# Editing a nanobody against a Hyphomonas thioesterase domain-containing protein

An arginine stands out from a strand of the target, a thioesterase domain-containing protein from Hyphomonas sp. The starting nanobody surrounds it with two acidic side chains, a tyrosine and a phenylalanine. All structures and binding outcomes described here are computed, and none comes from a measurement.

Target sequence: MGRLPAARPFPSASGLFKEGPKNRGTAFMTATATLQADEKLALDLMGAIRAAAEELCAPSAVDLVSVTVDVSARIEDAGAATFETRIDRRTRTILFAGGSAVVGGKIVMSATAVYSIRPA

Starting nanobody: QVQLQESGGGLVQAGGSLRLSCAASGNISNSFFMGWYRQAPGKERELVAGIFTPDLIDYADSVKGRFTISRDNAKNTVYLQMNSLKPEDTAVYYCAVDVYLSRPRRRVKEYWGQGTQVTVSS

A model of the two together, with the target as the first chain:
Amino acid sequence: MGRLPAARPFPSASGLFKEGPKNRGTAFMTATATLQADEKLALDLMGAIRAAAEELCAPSAVDLVSVTVDVSARIEDAGAATFETRIDRRTRTILFAGGSAVVGGKIVMSATAVYSIRPA
Amino acid sequence: QVQLQESGGGLVQAGGSLRLSCAASGNISNSFFMGWYRQAPGKERELVAGIFTPDLIDYADSVKGRFTISRDNAKNTVYLQMNSLKPEDTAVYYCAVDVYLSRPRRRVKEYWGQGTQVTVSS
């Protein structure tokens, strides 16, 4: 029988997850857990925004303060996306940046990020 | 559309204090940075103090320890408490707000007040 309830508690599948006792009510997934396409895309978009922030602020390093992500369409294949990045505001010590993930000419995800800029 | 109204400027003797207020009308729920700028005669406008959150505030070096920015979200108002004022602080002070025009947050608009004069006499 290949059909299971719509959701299975983690970690329960052999071969897909590390062995060991876990409290399912409080446990986070292990490093082997599968990210969904929207989650993977969010991480990739955050990485693109950070790269743009680092390039702009070099040689000063930046530290992430906050990120907001908005999903605006169903995401089936994170690998099909391209990224657009922008700078929304820069002060001496704070950078406000953002970006979008685009699939087929359509924005499917947007994010904003705030960084603190380390002193030179 | 947002309108900003500054108040609290005026003439004060060196060593004195003033509190500037900037009341915003309109929808600023999507604001992300609010600040005070100043422009003295013959100088470029500079950021004096800006606030993202109480834990992330940017001050000009010349005002650190003397000026304090704060924000009252219930009143849509940002304040600048200016203590130990010096003649060098004489300028027109402007309030400004950066706002995302829509959700998702992609387009930014910067709104400015008309300015309030601060004059510090020696």
């Amino acid at each position: 029988m290949g059909r299971l309830p719509a959701a299975r508690p983690f970690p329960s599948a052999s071969g897909l997850f590390k062995e060991g006792p876990k409290n399912r009510g409080t446990a986070f997934m292990t490093a082997t857990a599968t990210l969904q396409a929207d989650e993977k895309l969010a991480l990739d978009l955050m990485g693109a925004i950070r790269a743009a922030a680092e390039e702009l602020c070099a040689p000063s390093a930046v530290d992430l303060v906050s990120v907001t992500v908005d999903v605006s369409a169903r995401i089936e294949d994170a690998g099909a996306a391209t990224f657009e990045t922008r700078i929304d505001r820069r002060t001496r010590t704070i950078l406000f940046a953002g970006g979008s993930a685009v699939v087929g000419g359509k924005i499917v995800m947007s994010a904003t990020a705030v960084y603190s800029i380390r002193p030179a | 559309q947002v309108q900003l109204q500054e108040s609290g400027g005026g003439l004060v003797q060196a060593g004195g204090s003033l509190r500037l207020s900037c009341a915003a009308s309109g929808n600023i729920s999507n604001s992300f940075f609010m600040g005070w700028y100043r422009q003295a005669p013959g100088k470029e406008r500079e950021l004096v103090a800006g606030i993202f959150t109480p834990d992330l505030i940017d001050y000009a070096d010349s005002v650190k320890g003397r000026f304090t920015i704060s924000r009252d979200n219930a009143k849509n108002t940002v304040y600048l408490q200016m203590n130990s004022l010096k003649p060098e602080d004489t300028a027109v002070y402007y309030c400004a707000v950066d706002v995302y025009l829509s959700r998702p947050r992609r387009r930014v608009k910067e709104y400015w007040g008309q300015g309030t004069q601060v004059t510090v006499s020696s």

Numbering runs sequentially along each chain rather than following an antibody scheme. Each mutant is made from and compared with the baseline, the best design so far.

## R103Y

Binder R103, in CDR3, lies against target D70 and forms a salt bridge with it. The predicted effect of tyrosine is negative, and the baseline stands. Y103 contacts target M1 instead, which probably fails to compensate for leaving D70.

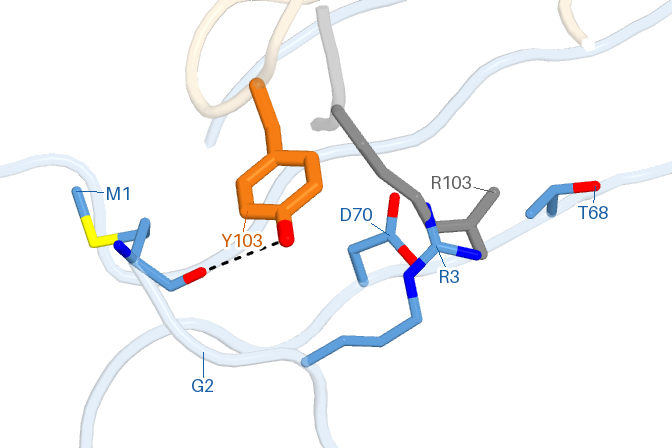
R103Y is shown near target M1, T68 and D70, with the old side chain gray, the new one orange and target residues blue. Dashes in these pictures mark polar contacts in a single prediction; the discussion ignores those that don't recur across predictions.

## D98P

In CDR3, binder D98 pairs with the prominent target arginine, R89. With proline, the modelled interface deteriorates sharply, so D98 stays. No reliable binding pose emerges. Proline removes the negative charge and restricts the backbone, and either could be responsible.

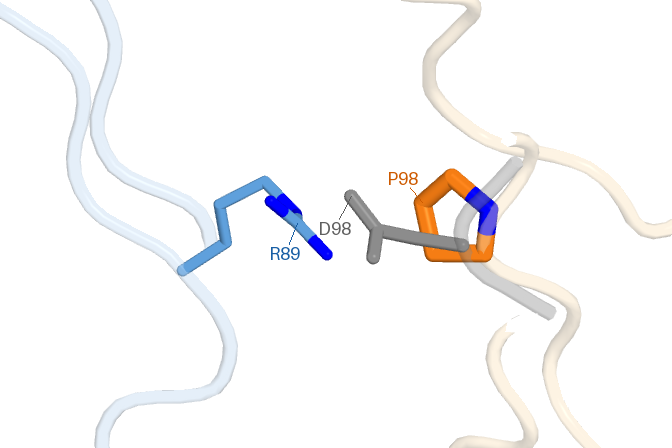
D98P is shown beside target R89.

## R105K

Binder R105, also in CDR3, rests on target T112 and has a backbone hydrogen bond to target R86. Lysine is predicted to weaken binding and is not kept. It only grazes target R86 and I107, suggesting that positive charge alone cannot replace arginine's reach and broad guanidinium group.

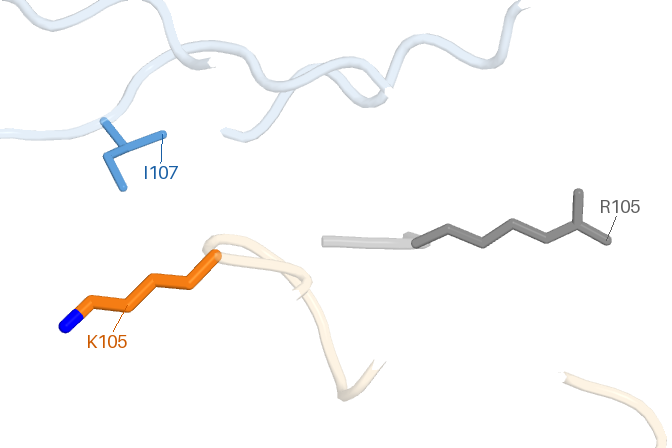
R105K is shown near target I107, with the old binder laid onto the new pose.

## P104H

Binder P104 sits in CDR3 against target S110. The modelled interface improves with histidine, and this mutant becomes the baseline.

H104 packs against and hydrogen-bonds to target D70, while its backbone bonds to target S110. Binder R105 gains contact with target T68 and a hydrogen bond to T112, and binder R106 trades its bond to target R86 for one to S72. Binder Y100 loses its packing on target D88. A polar ring and a freer backbone plausibly let the loop settle better along the strands.

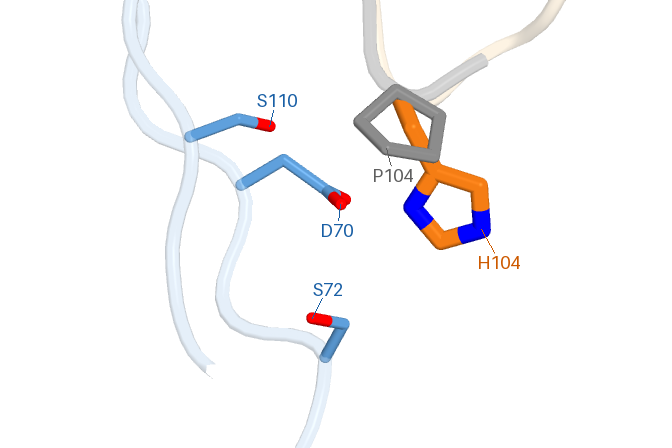
P104H is shown with target D70, S72 and S110.

## D58L and V108P

Binder D58, in CDR2, makes hydrogen bonds along the target's T91–T93 loop and a salt bridge to its R92. Binder V108, in CDR3, touches target D88. The predicted effect of the pair is strongly negative, and neither is kept. The mutant cannot be placed with confidence. Leucine cannot reproduce aspartate's polar network, but proline may also distort CDR3.

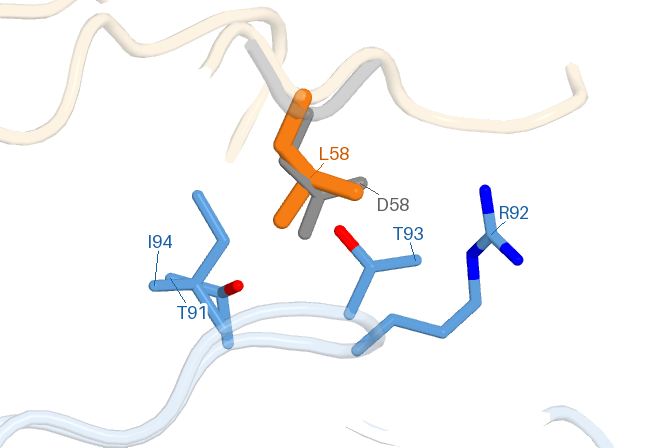
D58L is shown by target T91, R92, T93 and I94, with the mutant laid onto the baseline pose.

## F52G and Y100R

Binder F52, in CDR2, covers target F96 and V114. Binder Y100, in CDR3, hydrogen-bonds to target D88 and rests on T112. Predicted binding is essentially unchanged, so the baseline remains.

G52 scarcely reaches target F96. R100 keeps the T112 contact and forms a salt bridge with target D88, though near the like-charged R86. Binder F32 and P54 gain contacts with target D88 and V65, respectively, while binder H104 leaves target D70. Gains and losses may cancel.

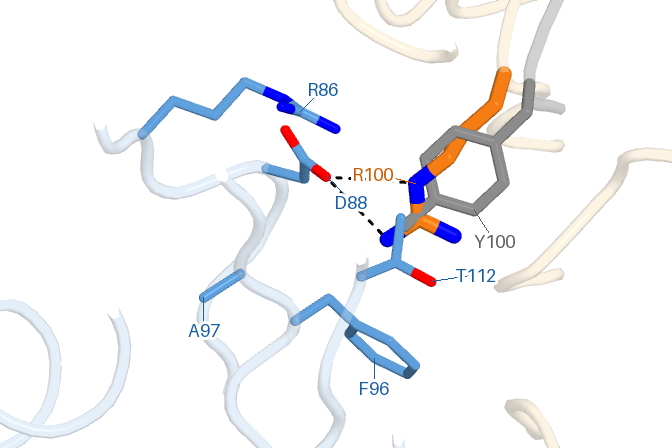
Y100R is shown among target R86, D88, F96 and T112.

## D58S and D98E

Binder D58 holds the target loop around R92, and binder D98 pairs with target R89. Together the edits are predicted to weaken binding greatly, and both are dropped. There is no dependable pose to inspect. Serine lacks the charge and glutamate extends it farther, so either could upset a closely fitted polar contact.

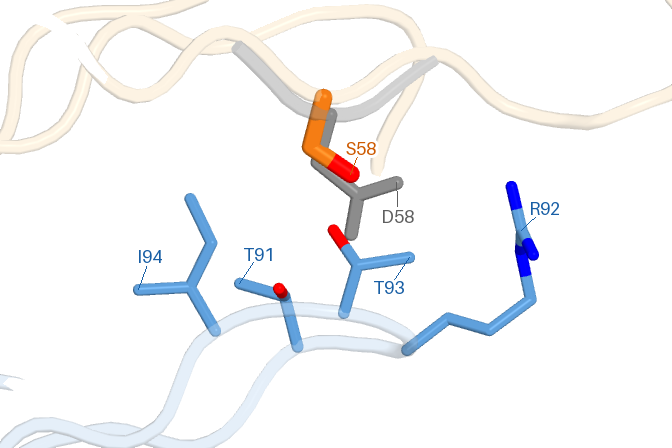
D58S is shown by target T91, R92 and T93, with the mutant laid onto the baseline pose.

## F52L

The ring of binder F52 lies on target F96 and V114. With leucine, the modelled interface deteriorates severely, and phenylalanine is retained. The mutant's placement is uncertain. Lost aromatic packing is an incomplete explanation, since glycine is tolerated here alongside Y100R, and the contacts do not resolve the difference.

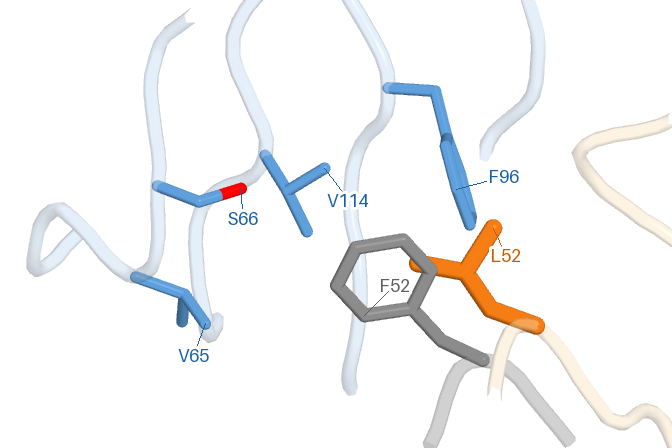
F52L is shown with target V65, F96 and V114.

## F33M and F52L

Binder F33, in CDR1, touches target R89, T91 and F96, while binder F52 meets target F96 and V114. The predicted effect is strongly negative, leaving the baseline in place. No convincing pose results. Because F52L alone does comparable damage, this mutant says little about methionine.

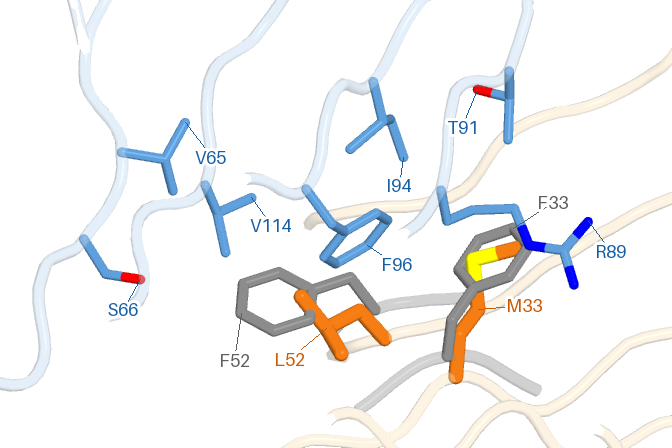
F33M and F52L are shown near target R89, T91, F96 and V114, with the mutant laid onto the baseline pose.

## F32W and Y100P

Binder F32, in CDR1, leans on target F96, and binder Y100 contacts target D88 and T112. This combination is predicted to weaken binding substantially and is discarded. Its binding geometry is unresolved. Tryptophan may crowd the site, or proline may bend CDR3 while removing tyrosine's contacts.

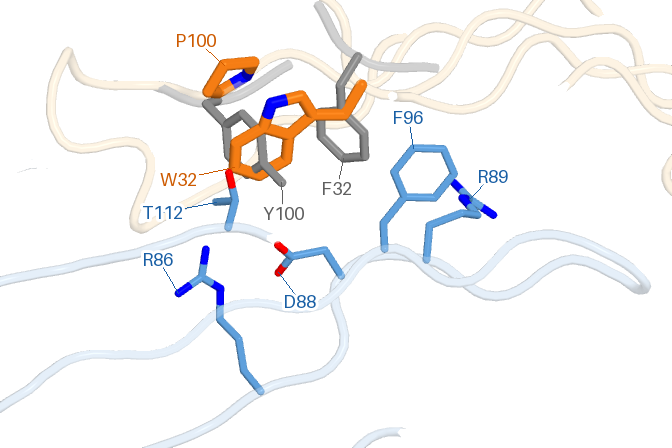
F32W and Y100P are shown near target D88, F96 and T112, with the mutant laid onto the baseline pose.

## L56N

In CDR2, binder L56 nestles against target V65 and I94. Asparagine has a large negative predicted effect and is not carried forward. No trustworthy pose is found. A polar amide probably suits these hydrocarbon side chains poorly, since it would shed water without gaining hydrogen bonds.

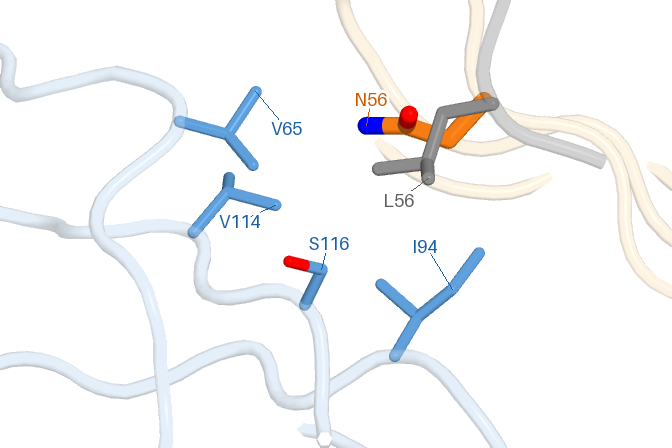
L56N is shown near target V65 and I94, with the mutant laid onto the baseline pose.

## L56V and R103W

Binder L56 contacts target V65 and I94, and binder R103 forms a salt bridge with target D70. The pair is predicted to strengthen binding, and both edits enter the baseline.

V56 keeps contact with target I94, binder F52 now reaches target V65, and W103 lies against target D70. Target R92 gains contacts with binder L47 and D58, loses those with binder Y59 and D61, and is no longer near the like-charged binder K64. Valine preserves the nonpolar character that asparagine lacks, and tryptophan stays on D70 where tyrosine does not. Either may help, but neither is tested alone.

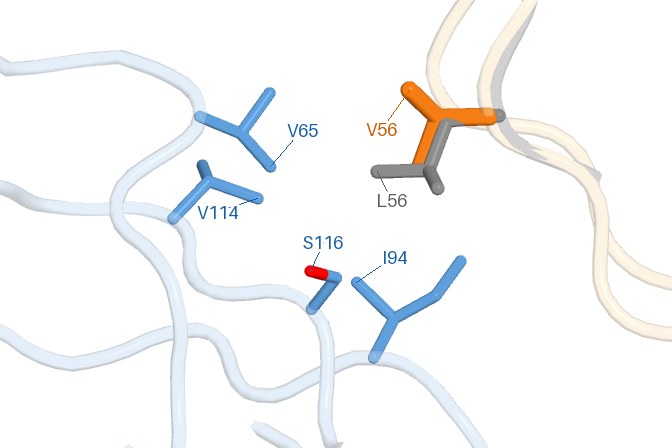
L56V is shown with target V65, I94 and V114.

## F33N and F52Y

Binder F33 now touches target T91 and F96, while binder F52 spans target V65, F96 and V114. The modelled interface deteriorates markedly, so both phenylalanines stay. The mutant has no well-defined pose. Each edit brings a polar group to a largely hydrophobic patch, a likely cost that cannot be assigned to either one.

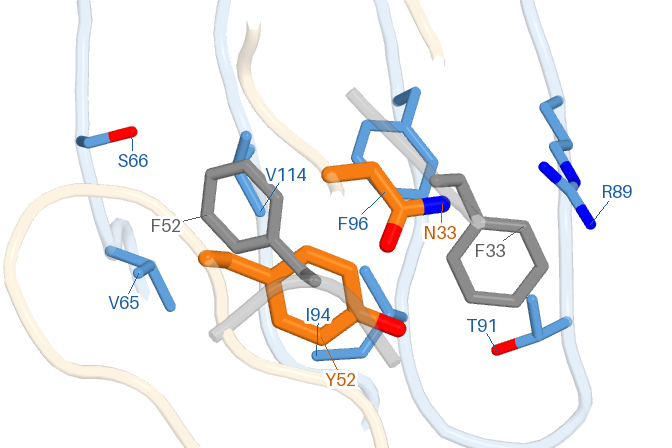
F33N and F52Y are shown with target V65, T91, F96 and V114.

## E110D

Binder E110, in CDR3, forms a salt bridge with target R89. The predicted effect of shortening it is about neutral, and the baseline keeps glutamate. D110 preserves the bridge, which may be enough, although hydrogen bonds from binder Y37 to target R89 and from binder Y100 to target D88 disappear.

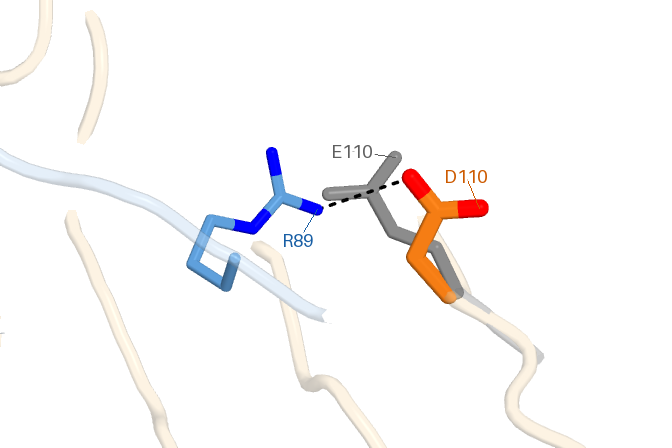
E110D is shown beside target R89.

## Y100F and E110D

Binder Y100 bonds to target D88 and rests on T112, while binder E110 pairs with target R89. Combined, the edits are predicted to weaken binding sharply, and the baseline holds.

F100 still touches target T112, but D110 has no stable partner, and binder R106 loses its hydrogen bond to target S110. Since E110D alone is tolerated, removing the hydroxyl appears costly in this background. The missing D88 bond cannot be the whole reason, because E110D alone loses it too.

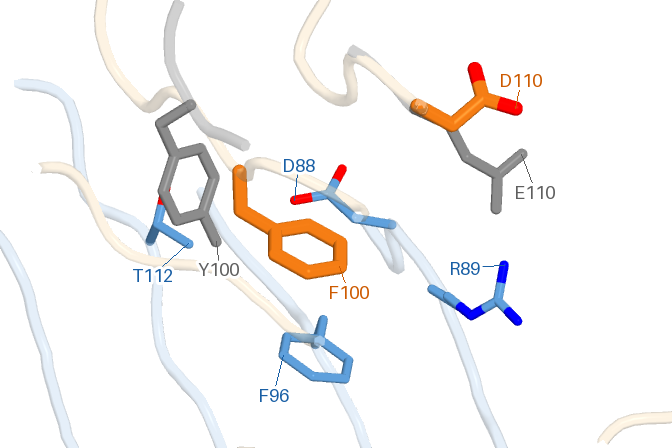
Y100F and E110D are shown near target D88, R89 and T112, with the old binder laid onto the new pose.

## The design with L56V, R103W and P104H

The best design carries these three edits. Its interface is confidently modelled, and it is predicted to bind better than the start.

Final nanobody: QVQLQESGGGLVQAGGSLRLSCAASGNISNSFFMGWYRQAPGKERELVAGIFTPDVIDYADSVKGRFTISRDNAKNTVYLQMNSLKPEDTAVYYCAVDVYLSWHRRRVKEYWGQGTQVTVSS

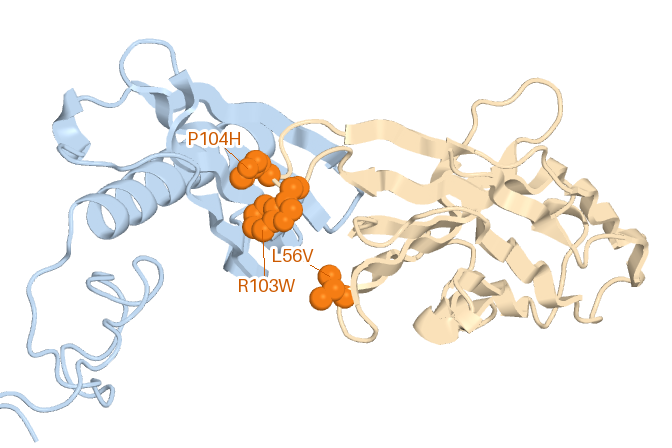
The final complex is shown with the target pale blue, the binder pale orange and the side chains that differ from the start as orange spheres.

The predictions favor acidic binder residues facing the target's arginines: D58 at the R92 loop, and D98 with an acid at position 110 around R89. Over the target's hydrophobic V65, I94, F96 and V114, they favor keeping binder F32, F33 and F52, with valine or leucine at 56.

In CDR3, they favor a residue at 100 able to make polar contact with target D88, one at 103 that stays on target D70, and arginine at 105. Histidine is preferred to proline at 104, although it has no steady target contact in the final model.

The single edits to avoid are F52L, L56N, D98P, R103Y and R105K. Paired edits also caution, less specifically, against replacing binder D58, adding prolines to CDR3, making the aromatic cluster more polar, or combining Y100F with E110D.